A tryptophan stands out on the helical face that the flagellar biosynthesis regulator FlaF, from Alphaproteobacteria, presents to a 65-residue minibinder. Around its broad indole ring, aliphatic side chains are interspersed with acidic and basic ones. All structures and binding changes described here come from a computational model, not from experiment.

The FlaF target sequence is: MYQLSYAEHLADNPKDSRDRERLALEHAVGLLQKAEVAGARSKESVEALGFVGKLWNAFIQDLVDPENDLSDVLRADLLSIGLWIIKEAALIRSGQSQNFRGVIEICSMIRDRLK

The starting binder sequence is: MTLVELFERLAEKIEADDSLPEEGKENMREFLEFLREHLPDVEVSEDYDEEDLDEMVEAYKSIFQ

Predicted complex (target, then binder):
């Protein structure tokens, strides 16, 4: 249980919250890249989609919190993206999609914006 | 279909929704331009139906209410 719990432990400083999020997205991208090579039915796919789902659920919970420091416009944009990622990951898990590339590109873009 | 095309459909619903303030509509226009500039070729599955889009609209609106 080190994934998000470990990142949350590192967030004793507000500046470290963005680093925690960036590192989590970097890990998700790595898992997704392995899953893309191994295929949608692989153990790598199960691991990557599970991590991505947990990560984006946590982001969504932060984004809908009215005490969130992010602007309403940024929160709305990221919430829309997060719901798309959750749906896309579910479609891959059920065998209705193999679109790891789309999820990789979005997670990478957001990771890079959190620098 | 592309992520841009999905968000174009979302933007149409947002523009038509009279309960959403102009700030929210303008923001989606700007975000769509951002997606077009940076992520024009990202693909999404075609299994998004109107219920999926309605859920996305309601989540988007909740931020501005």
């Amino acid at each position: 249980m080190y994934q998000l719990s470990y990142a949350e432990h590192l967030a004793d400083n507000p500046k470290d919250s963005r680093d925690r999020e960036r590192l989590a997205l970097e890990h998700a991208v790595g898992l997704l890249q392995k899953a893309e090579v191994a295929g949608a039915r692989s153990k790598e796919s199960v691991e990557a989609l599970g991590f991505v789902g947990k990560l984006w659920n946590a982001f969504i919970q932060d984004l809908v919190d009215p005490e969130n420091d992010l602007s309403d416009v940024l929160r709305a944009d990221l919430l829309s993206i997060g719901l798309w990622i959750i749906k896309e990951a579910a479609l891959i898990r059920s065998g209705q999609s193999q679109n790891f590339r789309g999820v990789i590109e979005i997670c990478s873009m957001i990771r890079d914006r959190l620098k | 279909m592309t992520l841009v095309e999905l968000f174009e459909r979302l933007a149409e619903k947002i523009e038509a929704d009279d309960s959403l303030p102009e700030e929210g509509k303008e923001n989606m226009r700007e975000f769509l331009e951002f997606l077009r500039e940076h992520l024009p070729d990202v693909e999404v599955s075609e299994d998004y139906d109107e219920e999926d889009l309605d859920e996305m609209v309601e989540a988007y609106k909740s931020i501005f209410q």

This tryptophan, Trp84, meets Leu3 and Leu6 of the binder's first helix, together with Val44 and Tyr48 of the long loop joining its second and third helices. The second helix lies against target Val73, Asp77, Ile81, Met109 and Arg113, while the third follows the target from Lys87 to Asp72. Each round mutates the best binder so far, called the parent.

Round 1 combines Y48D in the loop with Y60V in the third helix and is predicted to weaken binding. In the parent, Tyr48 lies against target Trp84 and Lys87 and hydrogen bonds to Trp84 and Glu88, while Tyr60 covers target Ala76. The variant cannot be placed reliably. Loss of aromatic surface is a plausible cause, although the two mutations cannot be separated.

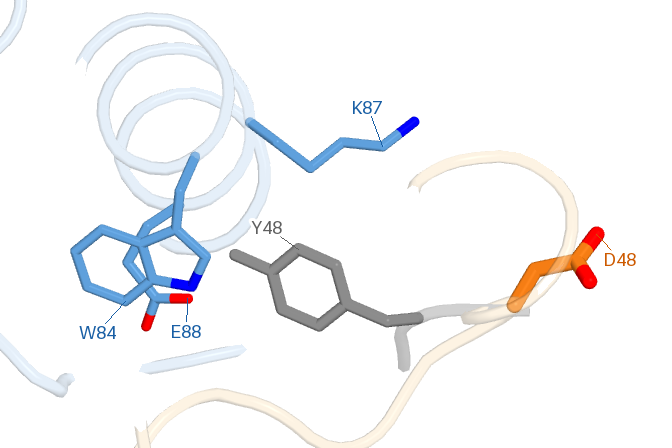
Y48D is shown beside target Trp84, Lys87 and Glu88, with the old side chain gray, the new one orange and target residues blue. Throughout, dashed lines are the polar contacts of just the one model drawn; the text goes by what most predictions agree on, which may be fewer bonds.

Round 2 introduces L3Y in the first helix and L39W in the loop, a pair strongly disfavored by the calculation. Binder Leu3 ordinarily touches target Trp84 and Ile106, and Leu39 rests on target Met109. No dependable binding mode emerges for the variant, perhaps because one or both rings exceed the available space.

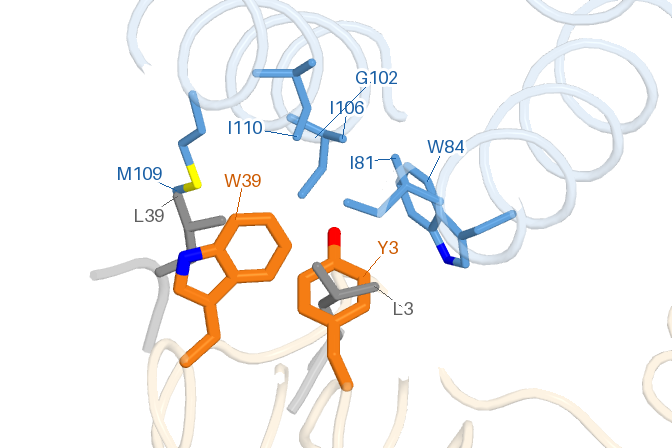
L3Y and L39W appear with target residues including Trp84, Ile106 and Met109.

In round 3, F34D and H38Y in the second helix accompany A59L in the third, and the predicted effect is highly deleterious. The parent sets Phe34 against target Met109 and Arg113, and Ala59 against target Leu79; its His38 has no consistent partner. The variant's position is uncertain. Aspartate would be a poor companion for methionine, but crowding by the new leucine could also contribute.

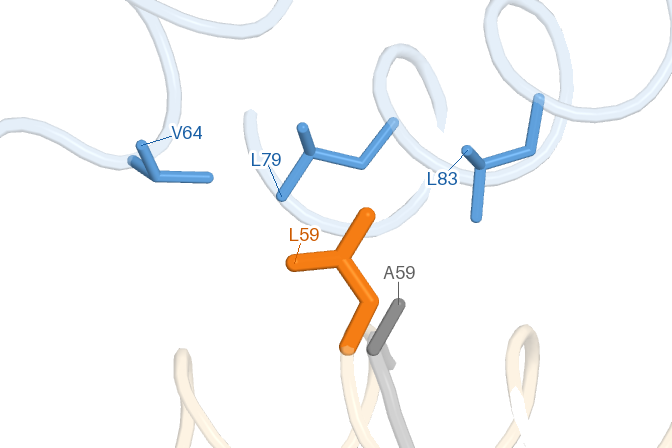
A59L is drawn with target Val64, Leu79 and Leu83.

Round 4 pairs Y48S with I63H, near the end of the third helix, and is predicted to weaken binding greatly. Binder Ile63 normally nestles among target Asp72, Arg75, Ala76 and Leu79. The model again finds no convincing complex, possibly because serine cannot replace a ring beside Trp84, or because histidine is too polar for the isoleucine's place.

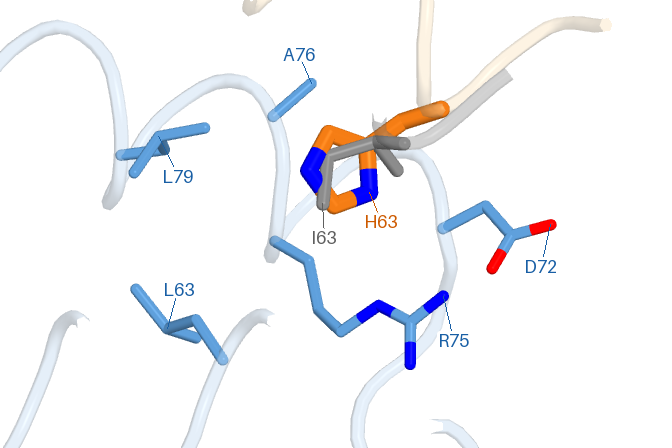
I63H is shown among target Leu63, Asp72, Arg75, Ala76 and Leu79.

Round 5 makes the single loop mutation V44A. The calculation strongly favors it, and the variant becomes the parent. Alanine still touches target Trp84, as valine does, and binder Tyr48 now also packs against target Glu88. The contacts change little for so large an effect; removing valine's branch may let the loop settle more comfortably around the indole.

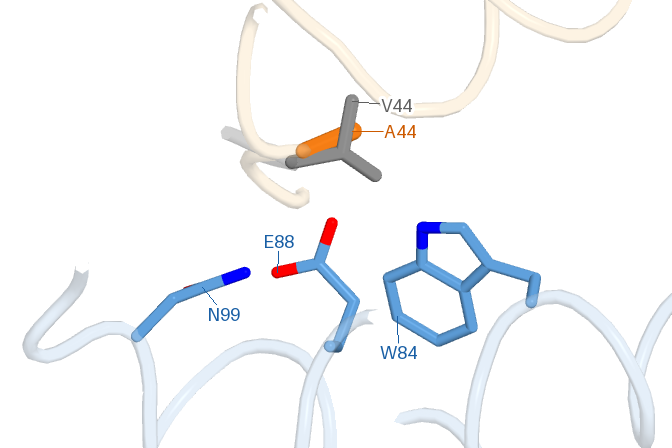
V44A appears beside target Trp84, Glu88 and Asn99.

Round 6, with L3Y and the third-helix mutation E55M, is predicted to be highly deleterious. Tyr3 keeps leucine's partners, target Trp84 and Ile106, and residue 55 only grazes target Leu83 in either form. However, binder Tyr48 loses its packing against Glu88. Since L3Y also features in round 2, suspicion falls on its bulk, though it is never tested alone.

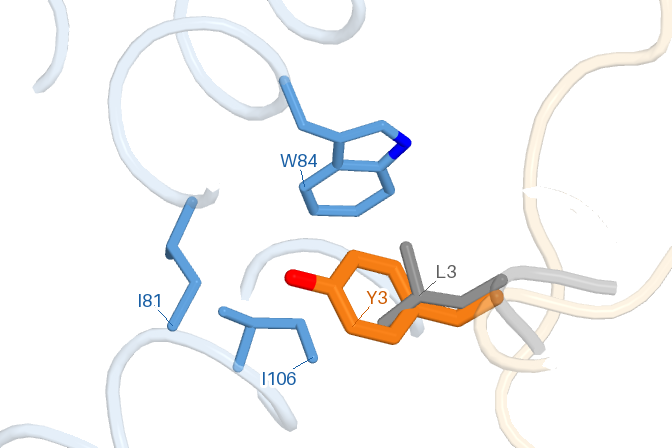
L3Y is drawn with target Ile81, Trp84 and Ile106.

Round 7 brings together Y48F and I63V, which are predicted to strengthen binding and are carried forward. Phe48 stays against target Trp84 and Lys87 but gives up tyrosine's hydrogen bonds. Val63 keeps target Asp72, Arg75 and Ala76, while both it and binder Ala59 lose Leu79. These losses do not explain the gain. One possibility is that the hydroxyl's bonds fail to repay the cost of removing it from water.

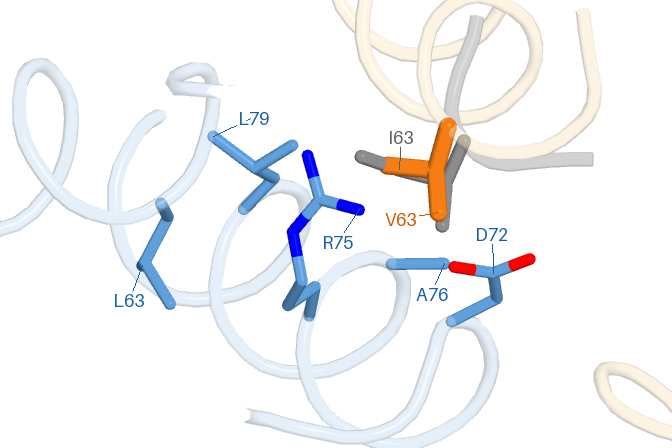
I63V is shown with target Leu63, Asp72, Arg75, Ala76 and Leu79.

In round 8, F31L in the second helix joins L39F and the reversion V63I. The set is predicted to be beneficial and supplies the next parent. Leu31 retains target Asp77 but lets go of Ile81, Phe39 reaches target Ile106 as well as Met109, and Ile63 recovers target Leu79. Better hydrophobic coverage is a reasonable explanation, but no single mutation can claim the credit.

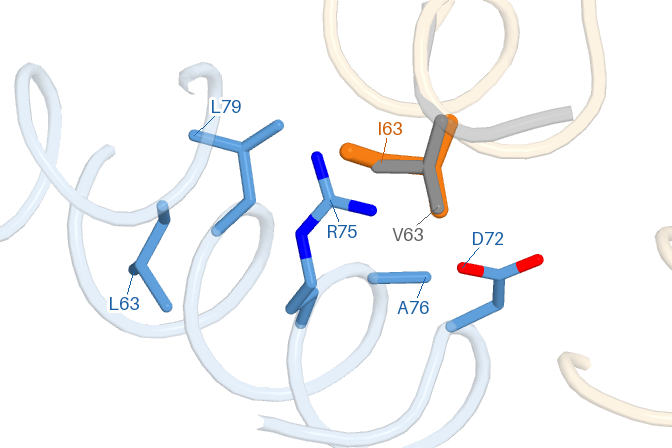
V63I appears among target Leu63, Asp72, Arg75, Ala76 and Leu79.

Round 9 tests D52S in the third helix, and predicted binding weakens sharply. Serine still touches target Lys87 but cannot reproduce aspartate's salt bridge. Binder Asp47 also loses its contact with target Leu91 and its hydrogen bond to Gln96, while Met56 gains target Ser80. The charge pair may therefore both attract the target and hold the adjoining loop in place.

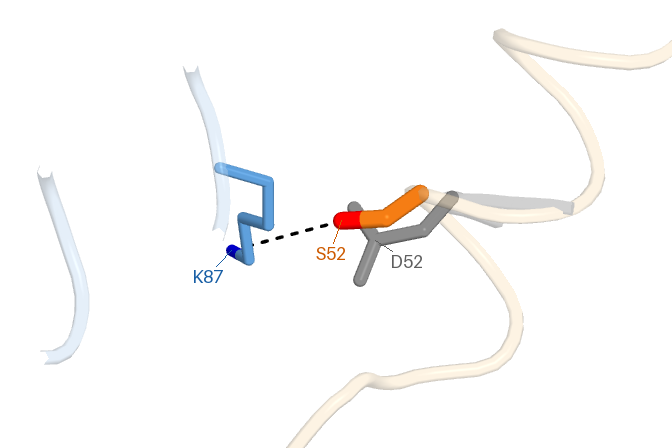
D52S is drawn beside target Lys87.

Round 10 places F7D in the first helix and is strongly disfavored by the calculation. The parent's phenyl ring covers target Ser80 and Ile81, whereas the variant has no well-defined position on FlaF. Burying a carboxylate against isoleucine is probably costly, and losing the ring may also disturb the binder's own core.

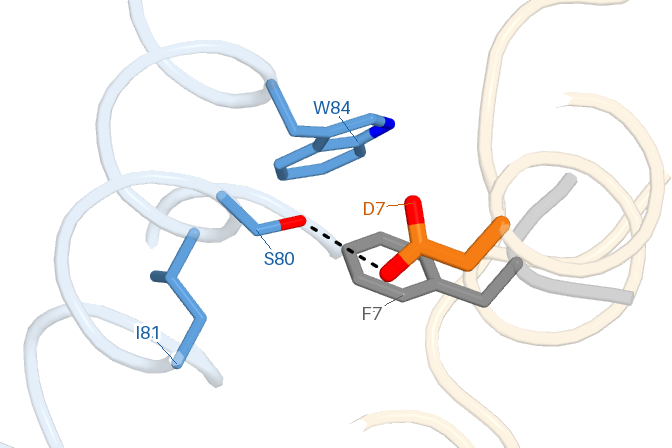
F7D is shown with target Ser80, Ile81 and Trp84.

Round 11 combines L31F with D52T and is predicted to be deleterious. Phe31 regains target Ile81, but Thr52 touches Lys87 without a salt bridge. As with serine, binder Asp47 parts from target Leu91 and Gln96, and Met56 picks up Ser80. The repeated pattern suggests that a hydroxyl cannot stand in for the charge at position 52.

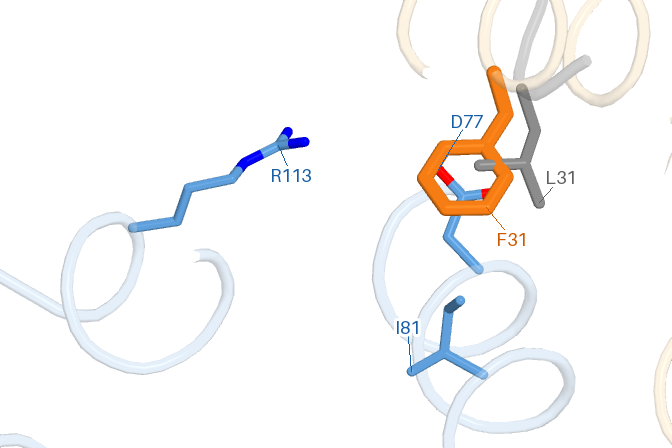
L31F appears with target Asp77, Ile81 and Arg113.

Round 12 shortens a loop residue through V42A, with a large predicted weakening of binding. Binder Val42 fits against target Gly102 and Glu105, and the alanine variant cannot be positioned with confidence. Glycine leaves a hollow on a helix surface, which valine may fill better than alanine. The substitution favored at position 44 thus does not transfer even two residues away.

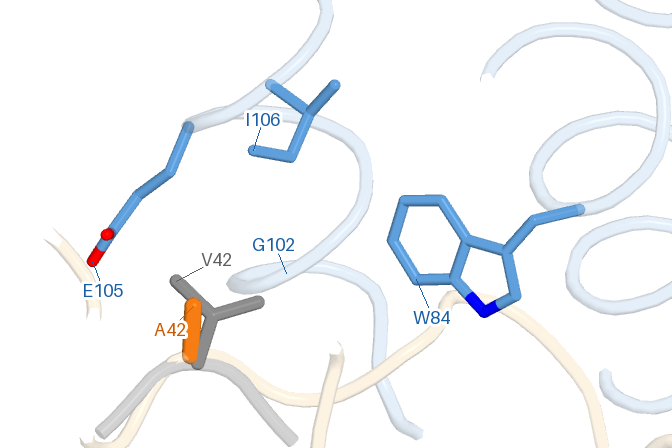
V42A, laid onto the parent's pose, is shown with target Trp84, Gly102, Glu105 and Ile106.

For round 13, the mutation is N27H in the second helix, and the calculation strongly disfavors it. Histidine preserves the contact with target Val73 but loses asparagine's hydrogen bond to Asp77. Although imidazole can donate a hydrogen bond, its size and geometry apparently do not suit this carboxylate.

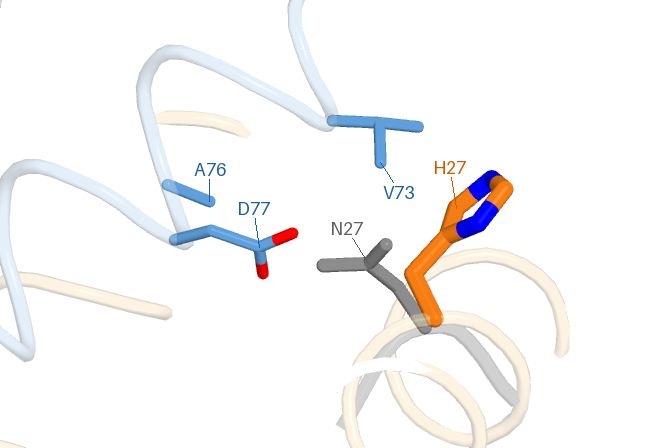
N27H is drawn beside target Val73, Ala76 and Asp77.

Round 14 introduces L10Y in the first helix. It is predicted to be roughly neutral, and the parent is retained. Leucine only brushes target Ser80, whereas tyrosine packs against it and forms a hydrogen bond. Meanwhile, binder Phe7 loses target Ile81, so the gain and the loss may cancel.

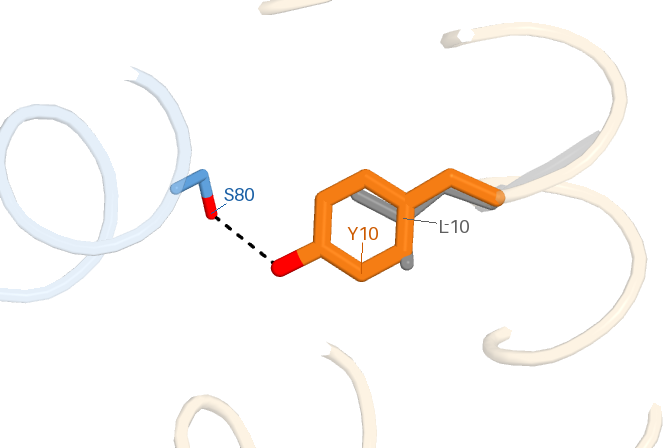
L10Y appears beside target Ser80.

Round 15 makes the reversion A44V, which is predicted to be highly deleterious. In the present parent, Ala44 merely skims target Trp84, Glu88 and Asn99, while valine presses on Trp84. The result mirrors round 5 in a different background and suggests that closer contact here amounts to crowding or loop strain.

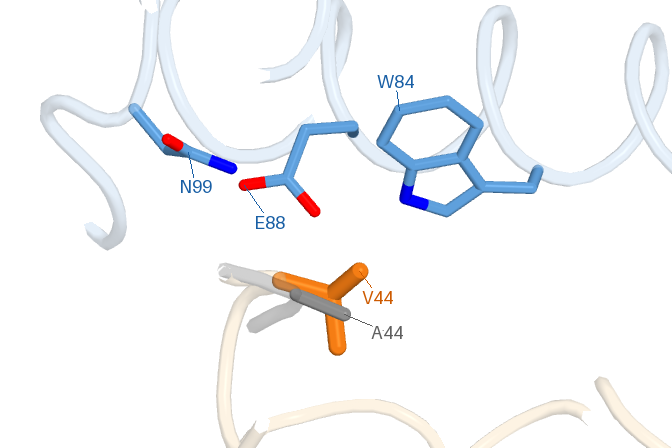
A44V is shown with target Trp84, Glu88 and Asn99.

In round 16, Y60W is predicted to weaken binding greatly. The parent's Tyr60 lies over target Ala76, but no trustworthy arrangement is found with tryptophan. A small alanine lets helices approach closely, and the resulting gap may accept a single ring more readily than a fused pair.

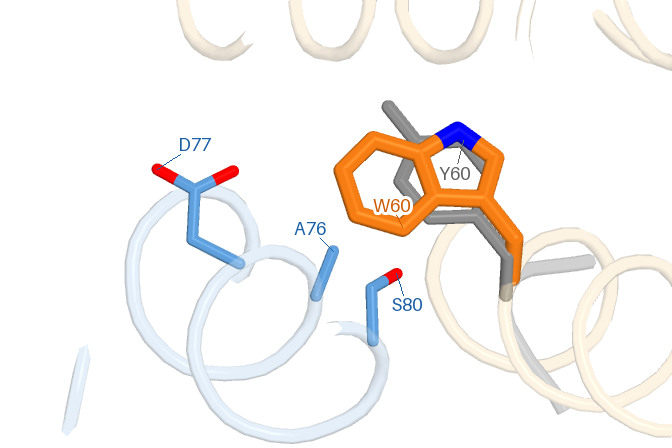
W60, from Y60W laid onto the parent's pose, appears with target Ala76, Asp77 and Ser80.

Round 17 couples A44V with I63A and is disfavored by the calculation. Val44 again bears on target Trp84. Ala63 keeps target Arg75 and Ala76, adding a backbone hydrogen bond to Arg75, but loses Asp72 and Leu79. Binder Glu23, Ala59 and Phe64 gain target Val73, Leu83 and Asp72, respectively. This rearrangement may explain why the penalty is smaller than for A44V alone.

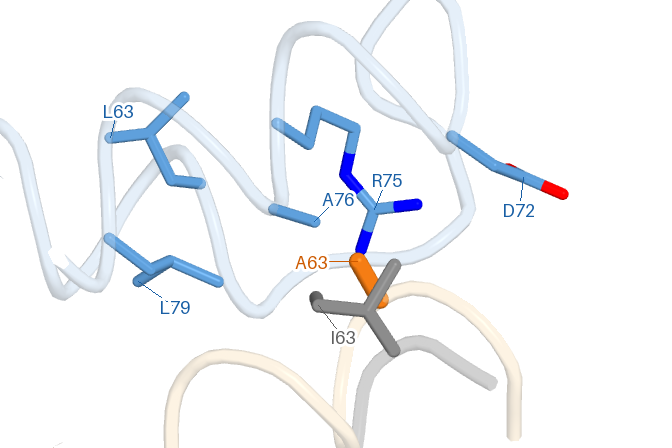
I63A is drawn among target Leu63, Asp72, Arg75, Ala76 and Leu79.

Round 18 comprises F7M, L31Y and F48Y, together predicted to be highly deleterious. Met7 retains target Ser80 and Ile81, and Tyr31 retains target Asp77. Tyr48 restores the hydrogen bonds to target Trp84 and Glu88 but lacks the Leu91 contact that Phe48 makes in this parent. These modest differences do not readily account for so large a loss.

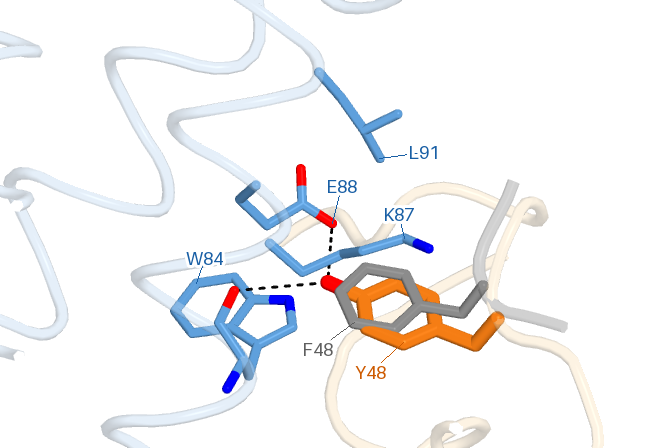
F48Y is shown beside target Trp84, Lys87, Glu88 and Leu91.

Round 19 tests L31R, and the calculation strongly disfavors it. Arginine keeps leucine's contact with target Asp77, adds a salt bridge to it and reaches Ile81, but it also approaches the positive charge of target Arg113. Repulsion, along with the cost of partly burying a charge, probably outweighs the new attraction.

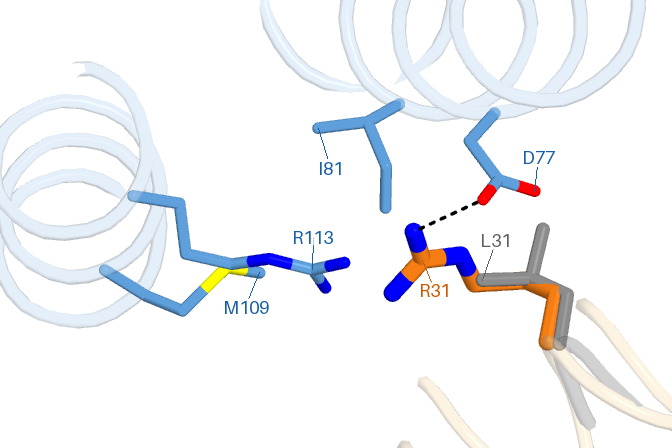
L31R appears with target Asp77, Ile81, Met109 and Arg113.

The best design overall is the parent established in round 8. It differs from the start by F31L, L39F, V44A and Y48F, has a confidently modelled interface, and is predicted to bind much more strongly.

Its sequence is: MTLVELFERLAEKIEADDSLPEEGKENMRELLEFLREHFPDVEASEDFDEEDLDEMVEAYKSIFQ

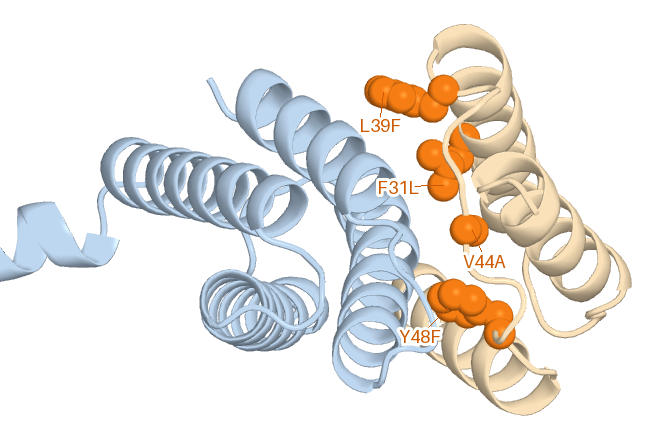
The final complex is shown with the target pale blue, the binder pale orange and the side chains that differ from the start as orange spheres.

The predictions favor a binder that surrounds target Trp84 with closely fitted nonpolar groups: leucines at positions 3 and 6, alanine at 44 and phenylalanine at 48. The preference for alanine over valine at 44 is the best supported, having been tested alone in both directions; the evidence at 3 and 48 comes only from combined mutations, and position 6 is never varied. Further out, the favored design sets Phe7 against target Ser80 and Ile81, Val42 against Gly102, and Tyr60 against Ala76. Its Phe34 and Phe39 cover target Met109 and its Ile63 reaches Leu79, although their individual contributions are unresolved.

Among polar contacts, the calculation favors binder Asn27 hydrogen bonded to target Asp77 and binder Asp52 paired with target Lys87. It disfavors an acid at position 7, a smaller side chain at 42, tryptophan at 60, and arginine at 31 beside target Arg113. An added hydrogen bond or salt bridge is no guarantee of stronger predicted binding on this surface, where the size of a side chain and the charges around it appear to matter as much.